The target is a SprT family protein from Zooshikella.

Target sequence: MPYQAIAQRINSLLKQAETHYQCYFAFPEFFLDLRGSVAGQANWQTNILRFNPALLQQHTEHFLKHTVAHEVAHLVAPNVYGHRIKPHGREWRFVMESVFGVTASRCHRYDISKTGHYPYVYSCACERPHFLSAIRHKRSLRGTDYLCQKCRATLRFTHKLNAENYG

Starting binder sequence: MKKVIERAQNLLAGIKDSSDKESVKRRARRLRELMIENGVSESTAYGIEEQAKSLNDSPEEKKAFFEKNKERIEKLLEKQAAQ

Folding the sequences together gives this model.
Amino acid sequence: MPYQAIAQRINSLLKQAETHYQCYFAFPEFFLDLRGSVAGQANWQTNILRFNPALLQQHTEHFLKHTVAHEVAHLVAPNVYGHRIKPHGREWRFVMESVFGVTASRCHRYDISKTGHYPYVYSCACERPHFLSAIRHKRSLRGTDYLCQKCRATLRFTHKLNAENYG
Amino acid sequence: MKKVIERAQNLLAGIKDSSDKESVKRRARRLRELMIENGVSESTAYGIEEQAKSLNDSPEEKKAFFEKNKERIEKLLEKQAAQ
Repeated sequence: MPYQAIAQRINSLLKQAETHYQCYFAFPEFFLDLRGSVAGQANWQTNILRFNPALLQQHTEHFLKHTVAHEVAHLVAPNVYGHRIKPHGREWRFVMESVFGVTASRCHRYDISKTGHYPYVYSCACERPHFLSAIRHKRSLRGTDYLCQKCRATLRFTHKLNAENYG
Repeated sequence: MKKVIERAQNLLAGIKDSSDKESVKRRARRLRELMIENGVSESTAYGIEEQAKSLNDSPEEKKAFFEKNKERIEKLLEKQAAQ
């Protein structure tokens, strides 16, 4: 049950924060209404989280460990350190790493900073990843073939990289 | 609705008074079901269930959970009845 798994993870994270900061954090409302490539969103003003159920289903362990913590940290950090902090600044990173024990990454899955304009991942026979732009991806869907320069196999689409999931 | 609030309070009291983890889990599940059946959001209902299941044996923590959620759940259920 996806609601139960998310609620369990949120509760565990808030308990860690309450222990560390010796103060209460209200349990947020959350919704499973995100679609597309956005994994999660947090709104500290309303204490609301939103999650992508398709990405949760496809990447359950990583999503519960990393994505849920990422969004809960966006509720905790402004509550503790004030609302003028940078969203992925040192305060958010401290909550992630020192309070939750989760590796803090501005990109929710991996380092994709150089792939921001090339979010579409393709593979070839030599298993080397290739990063294509949205324009080239659309052309590929319409029948354009792109070849690996090394093994010369036609590139096959595997997945789109997720953008930063702060919301 | 008065009867639903009474049932919710009885489940909360049972969670507070029980040291048996399986009894706490069963009561927390039934409380979640009762709240959802009466219009409380799934995220709130599951949140309260998970908080109940994670209580340690501290009488102070159990009492605080009971006091906090007794009023919260009553207000949530009254709000649904007024709709």

All structures and binding outcomes here are computational predictions, and none has been measured.

## Candidate 1: Q51 and E61

Q51->E + E61->Y gives a far poorer predicted binder than the starting design, and the changes are dropped. In the starting design, Q51 on the binder's helix 3 rests against target F27, while E61 on helix 4 just grazes target K15. The candidate has no reliable pose, so its contacts are unknown. Putting a charge beside an aromatic ring could be costly, as could removing an acid near a lysine, but the two effects cannot be separated.

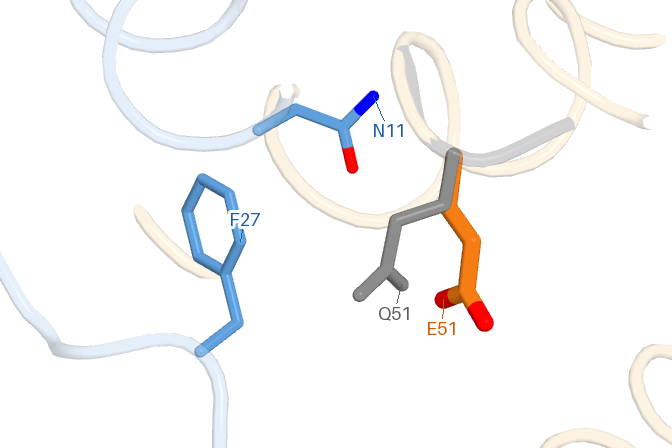
Q51->E near target N11 and F27, with the candidate laid onto the earlier design's pose, the old side chain in gray, the new one in orange and target residues in blue. These views use one predicted model apiece and draw its polar contacts as dashes; a bond that most other predictions lack is treated as absent in the text.

## Candidate 2: E42 and T44

With E42->K + T44->L, the design is a better predicted binder and becomes the best design so far. Both positions lie on helix 3. K42 packs against target Y3, as the glutamate did. At position 44, threonine's hydrogen bond to target E29 gives way to leucine packing against the same residue. Leucine may cover the carbon portion of E29 well, and swapping an acid for a base may suit the area near that negative charge. Either change could be responsible, and both are carried forward.

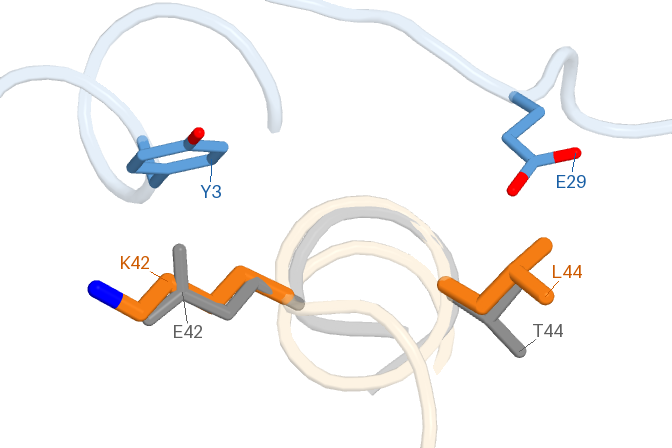
E42->K + T44->L, shown with target Y3 and E29.

## Candidate 3: S54

S54->T makes a comparable predicted binder, so serine stays. Binder S54, at the end of helix 3, forms a hydrogen bond to target N11 and a backbone hydrogen bond with target K15, against which it also packs. Threonine keeps the hydrogen bonds but loses the packing. The hydroxyl the two residues share probably does the useful work, with no evident gain from the extra methyl group.

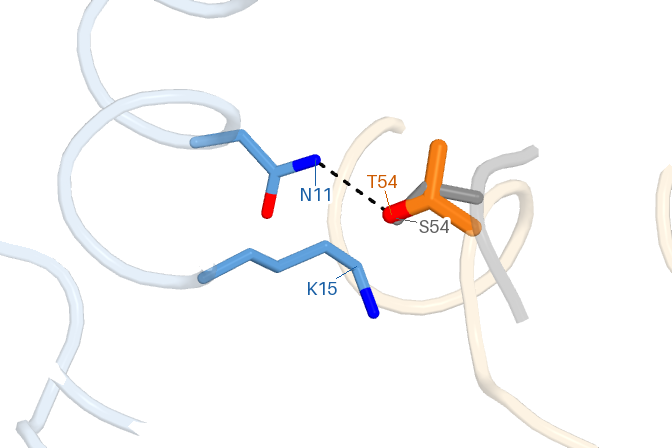
S54->T, shown with target N11 and K15.

## Candidate 4: K68

The change K68->R yields a better predicted binder and is carried forward. K68, on helix 4, hydrogen-bonds to target Y24 in the starting design, but has no consistent target contact in the best design so far. Arginine packs against Y24. The charge is unchanged, so the gain plausibly comes from shape and reach: arginine ends in a broad, flat group well suited to lying against an aromatic ring.

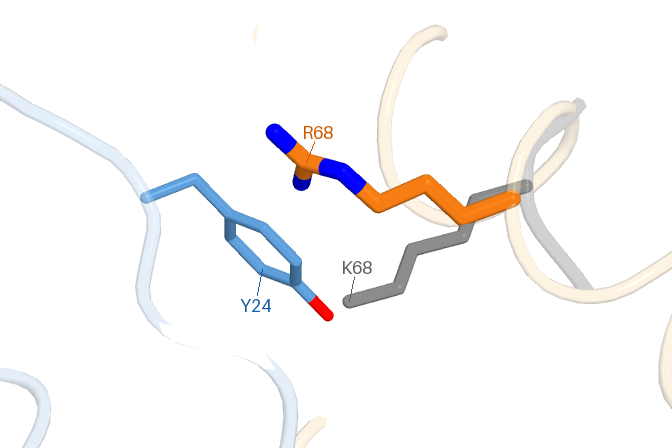
K68->R, shown with target Y24.

## Candidate 5: R7

R7->E is neither a better nor a poorer predicted binder than the best design so far, and it is not kept. Position 7 is on the binder's helix 1, where neither side chain makes lasting contact with the target. That distance from the interface probably explains why even a charge reversal matters so little.

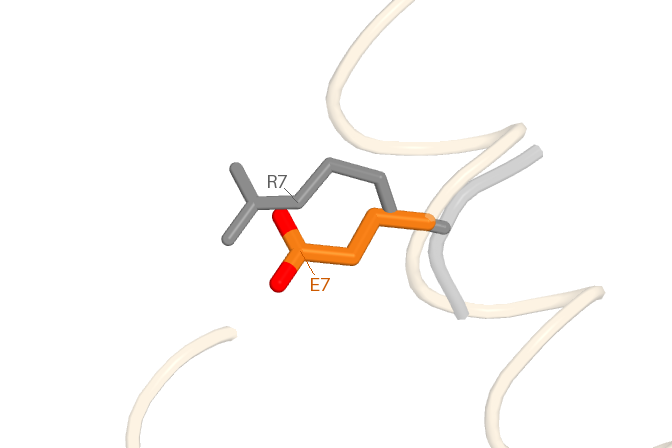
R7->E, with no target residue near enough to be drawn.

## Candidate 6: Y46 and L55

Y46->F + L55->R produces an about equally good predicted binder, and neither change is adopted. On helix 3, phenylalanine packs against target Y3 and Q4 just as tyrosine does, suggesting that the ring matters more than the hydroxyl. In the loop after that helix, L55 has no regular target contact, whereas R55 hydrogen-bonds to target N11 and forms a salt bridge with target E18. These additions bring no net gain. Exposed polar contacts often only repay the cost of displacing water, though the two changes might also offset each other.

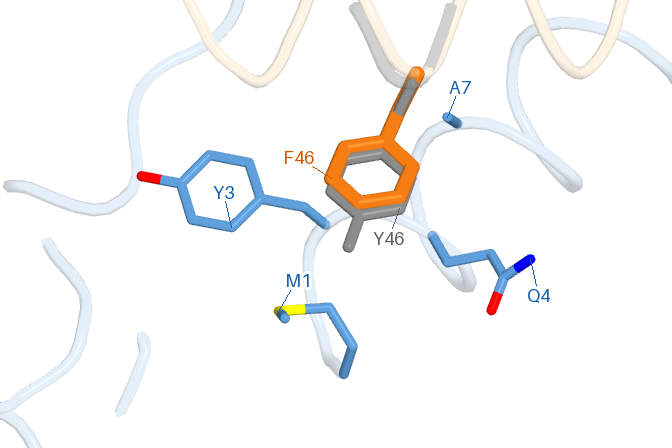
Y46->F, shown with target M1, Y3, Q4 and A7.

## Candidate 7: K3

After K3->E, the design is much the same as a predicted binder, so the best design so far keeps its lysine. This is another charge reversal on the binder's helix 1. Neither lysine nor glutamate engages the target consistently, which fits the neutral outcome.

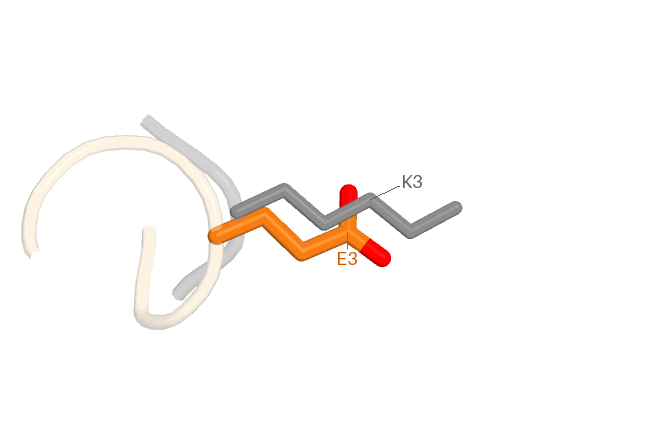
K3->E, with no target residue within drawing range.

## Candidate 8: L44 and E61

L44->N + E61->W is a much poorer predicted binder and is set aside. In the best design so far, binder E61 forms a salt bridge with target K15. Tryptophan gives this up and packs against target E18 and Y24 instead. At position 44, asparagine replaces leucine's packing on target E29 with a hydrogen bond, while binder S41 loses its own hydrogen bond to E29. The new contacts seem to be weak substitutes for the old ones, but the damage could come from either end of the interface.

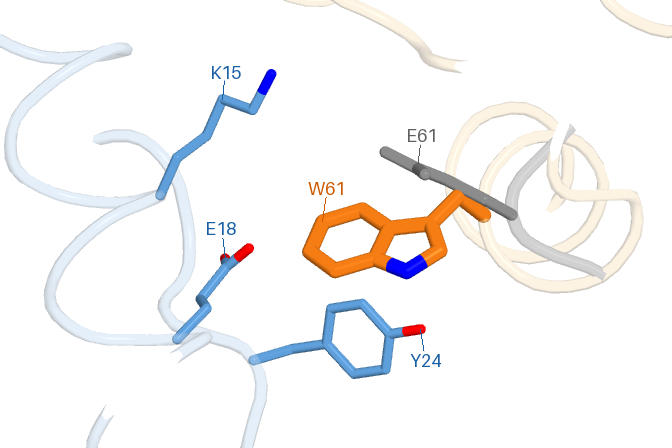
E61->W, shown with target K15, E18 and Y24.

## Candidate 9: S41, S54, L55 and R68

Combining S41->H + S54->Q + L55->W + R68->Q gives a far poorer predicted binder, and all are discarded. In the loop before helix 3, S41 hydrogen-bonds to target E29, whereas histidine packs against target Y3 and F31. Q54 loses serine's hydrogen bonds with target N11 and K15, and only brushes those residues and nearby Q8 and S12. W55, like leucine, finds no stable contact, and Q68 still packs against target Y24. Losing the small hydrogen-bonding serines is a plausible cause, although no change is tested alone.

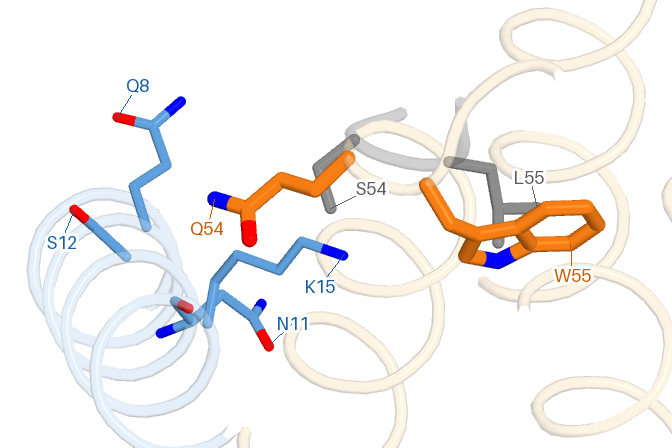
S54->Q + L55->W, shown with target Q8, N11, S12 and K15.

## Candidate 10: K3, N56, R72 and Q80

K3->E + N56->G + R72->V + Q80->A is a better predicted binder, and the whole set passes into the best design so far. Binder R72, on helix 4, only skims target F27, and valine has no regular contact at all. Position 3 on helix 1, position 56 in a loop and position 80 on helix 4 make no steady target contact before or after.

The contacts therefore do not explain the gain. An indirect effect is possible, such as glycine easing the turn between helices 3 and 4. K3->E was neutral on its own, which points toward the other changes or the combination.

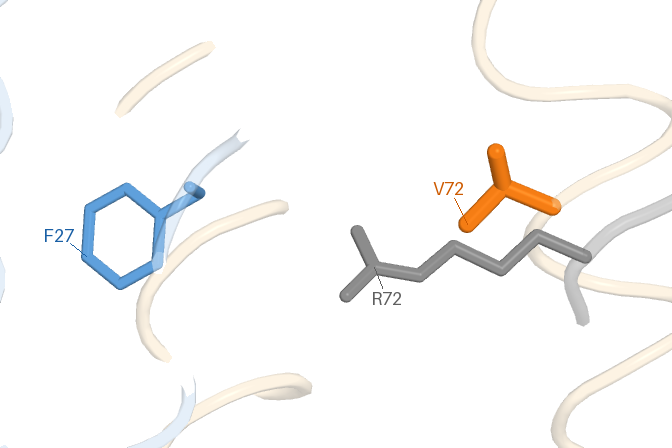
R72->V, shown with target F27.

## Candidate 11: S43, S54, E61 and R68

The candidate with S43->G + S54->E + E61->Q + R68->A is a much poorer predicted binder and goes no further. It has no trustworthy pose, so only the earlier contacts can be described. Binder S43, on helix 3, packs against target Y3 and F30 and hydrogen-bonds to the F30 backbone. Binder S54 hydrogen-bonds to target N11 and K15, E61 pairs with K15, and R68 lies against target Y24. Altering them together probably removes too much support across the interface, and glycine may also loosen the helix.

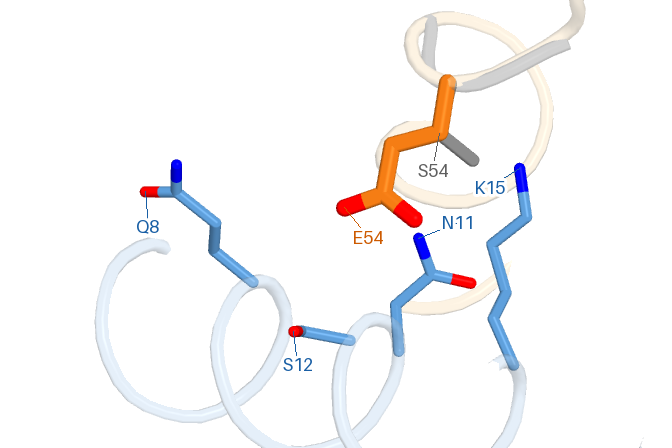
S54->E near target Q8, N11, S12 and K15, with the candidate laid onto the earlier design's pose.

## Candidate 12: K42, Y46, E50 and L55

K42->R + Y46->F + E50->T + L55->V results in a far poorer predicted binder, and the changes are not retained. R42 still packs against target Y3, and F46 keeps target Y3 and Q4 while adding M1. In the middle of helix 3, T50 packs against target A7, Q8 and N11 as glutamate does, but the backbone hydrogen bond with N11 disappears. V55 loses leucine's light touch on target K15, and the unchanged binder E61 loses its salt bridge to that lysine.

Y46->F was tolerated in candidate 6, so suspicion falls more on the others. Threonine branches close to the backbone and is less comfortable in a helix, which might shift how helix 3 sits.

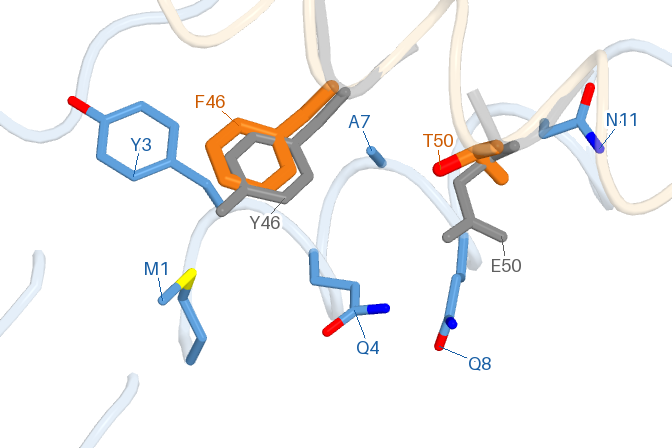
E50->T + Y46->F, shown with target M1, Y3, Q4, A7, Q8 and N11.

## Candidate 13: K42

On its own, K42->R gives an equivalent predicted binder, and lysine remains. Both residues pack against target Y3, each offering a long, flexible chain with a positive tip. This suggests that arginine here is not the main reason for the drop in candidate 12.

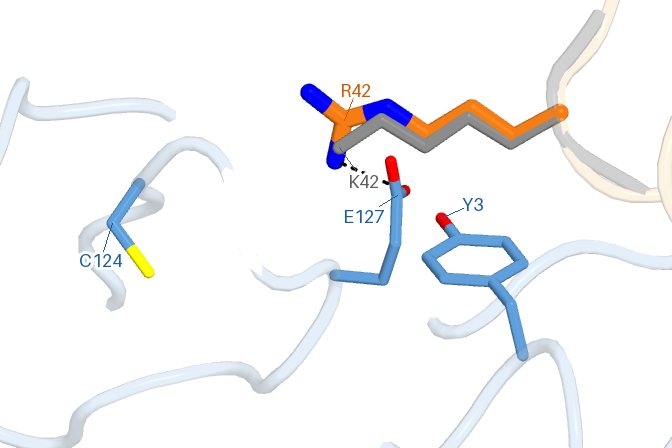
K42->R near target Y3, C124 and E127, with the old binder laid onto the new pose.

## Candidate 14: K42

K42->F makes a poorer predicted binder, so the change is dropped. Phenylalanine still packs against target Y3, and the contacts alone do not account for the decline. Since lysine and arginine perform alike, the position may favor a flexible, positively charged side chain over a rigid, nonpolar ring, even beside an aromatic residue.

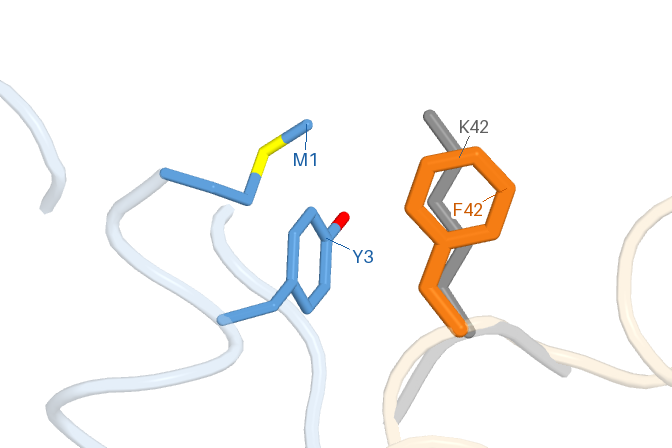
K42->F, shown with target M1 and Y3.

## Candidate 15: E50 and L55

With E50->L + L55->T, the design is a far poorer predicted binder, and neither change is kept. L50 preserves the packing against target A7, Q8 and N11 but loses the backbone hydrogen bond with N11. T55 grazes target K15 much as leucine does, and binder E61 again loses its salt bridge to K15.

These losses echo candidate 12. Leucine sits well in helices, so helix preference at position 50 cannot explain both results. Glutamate may simply suit this largely polar patch better. However, both candidates also put a short, branched residue at position 55, which could disturb the loop leading toward E61.

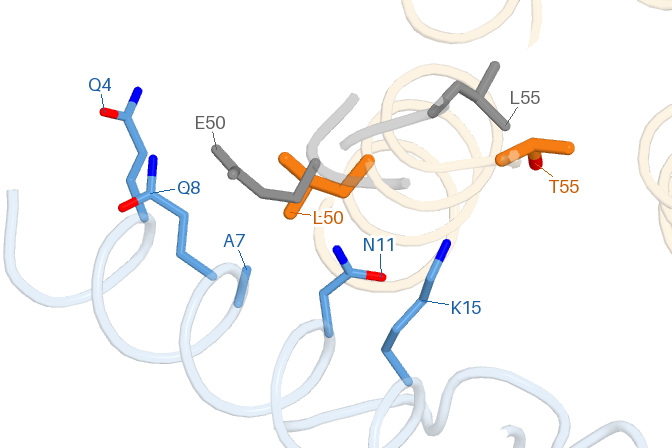
E50->L + L55->T, shown with target Q4, A7, Q8, N11 and K15.

## The final design

Candidate 10 is the best design overall. It is a far better predicted binder than the starting design, with a confidently modelled interface, and carries K3->E + E42->K + T44->L + N56->G + K68->R + R72->V + Q80->A.

Final binder sequence: MKEVIERAQNLLAGIKDSSDKESVKRRARRLRELMIENGVSKSLAYGIEEQAKSLGDSPEEKKAFFERNKEVIEKLLEKAAAQ

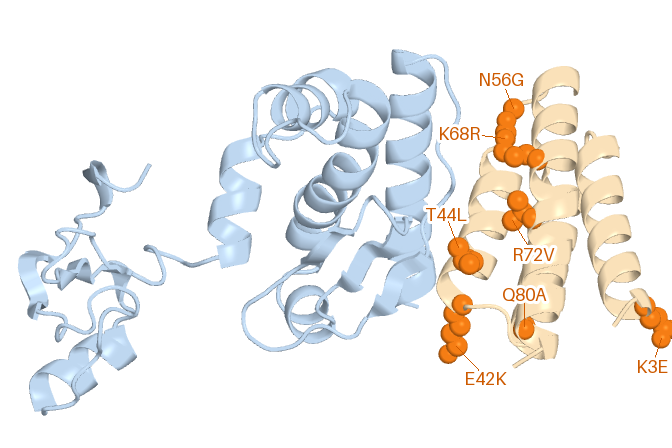
The whole final complex, with the target in pale blue, the binder in pale orange and side chains that differ from the start as orange spheres.

## What this target wants

The predictions favor an interface carried by the binder's helix 3, with support from helix 4. At one end, they favor serines at binder positions 41 and 43 to hydrogen-bond with target E29 and the F30 backbone, and leucine at 44 to pack against E29. Lysine or arginine suits position 42, beside target Y3, and an aromatic ring suits 46, against target Y3 and Q4.

Farther along, the favored binder residues are glutamate at 50 against target A7, Q8 and N11, serine or threonine at 54 to hydrogen-bond with N11 and K15, and glutamate at 61 to pair with K15. Arginine at 68, against target Y24, has the clearest support as an individual improvement.

The predictions argue against phenylalanine at binder position 42. They also discourage replacing E61, putting longer side chains at 41 or 54, and replacing E50 while placing valine or threonine at 55, although that evidence comes from combined changes. Charge reversals at binder positions 3 and 7 make little predicted difference, and new contacts help only sometimes, so the hydrogen bonds and the salt bridge around target N11 and K15 look worth preserving first.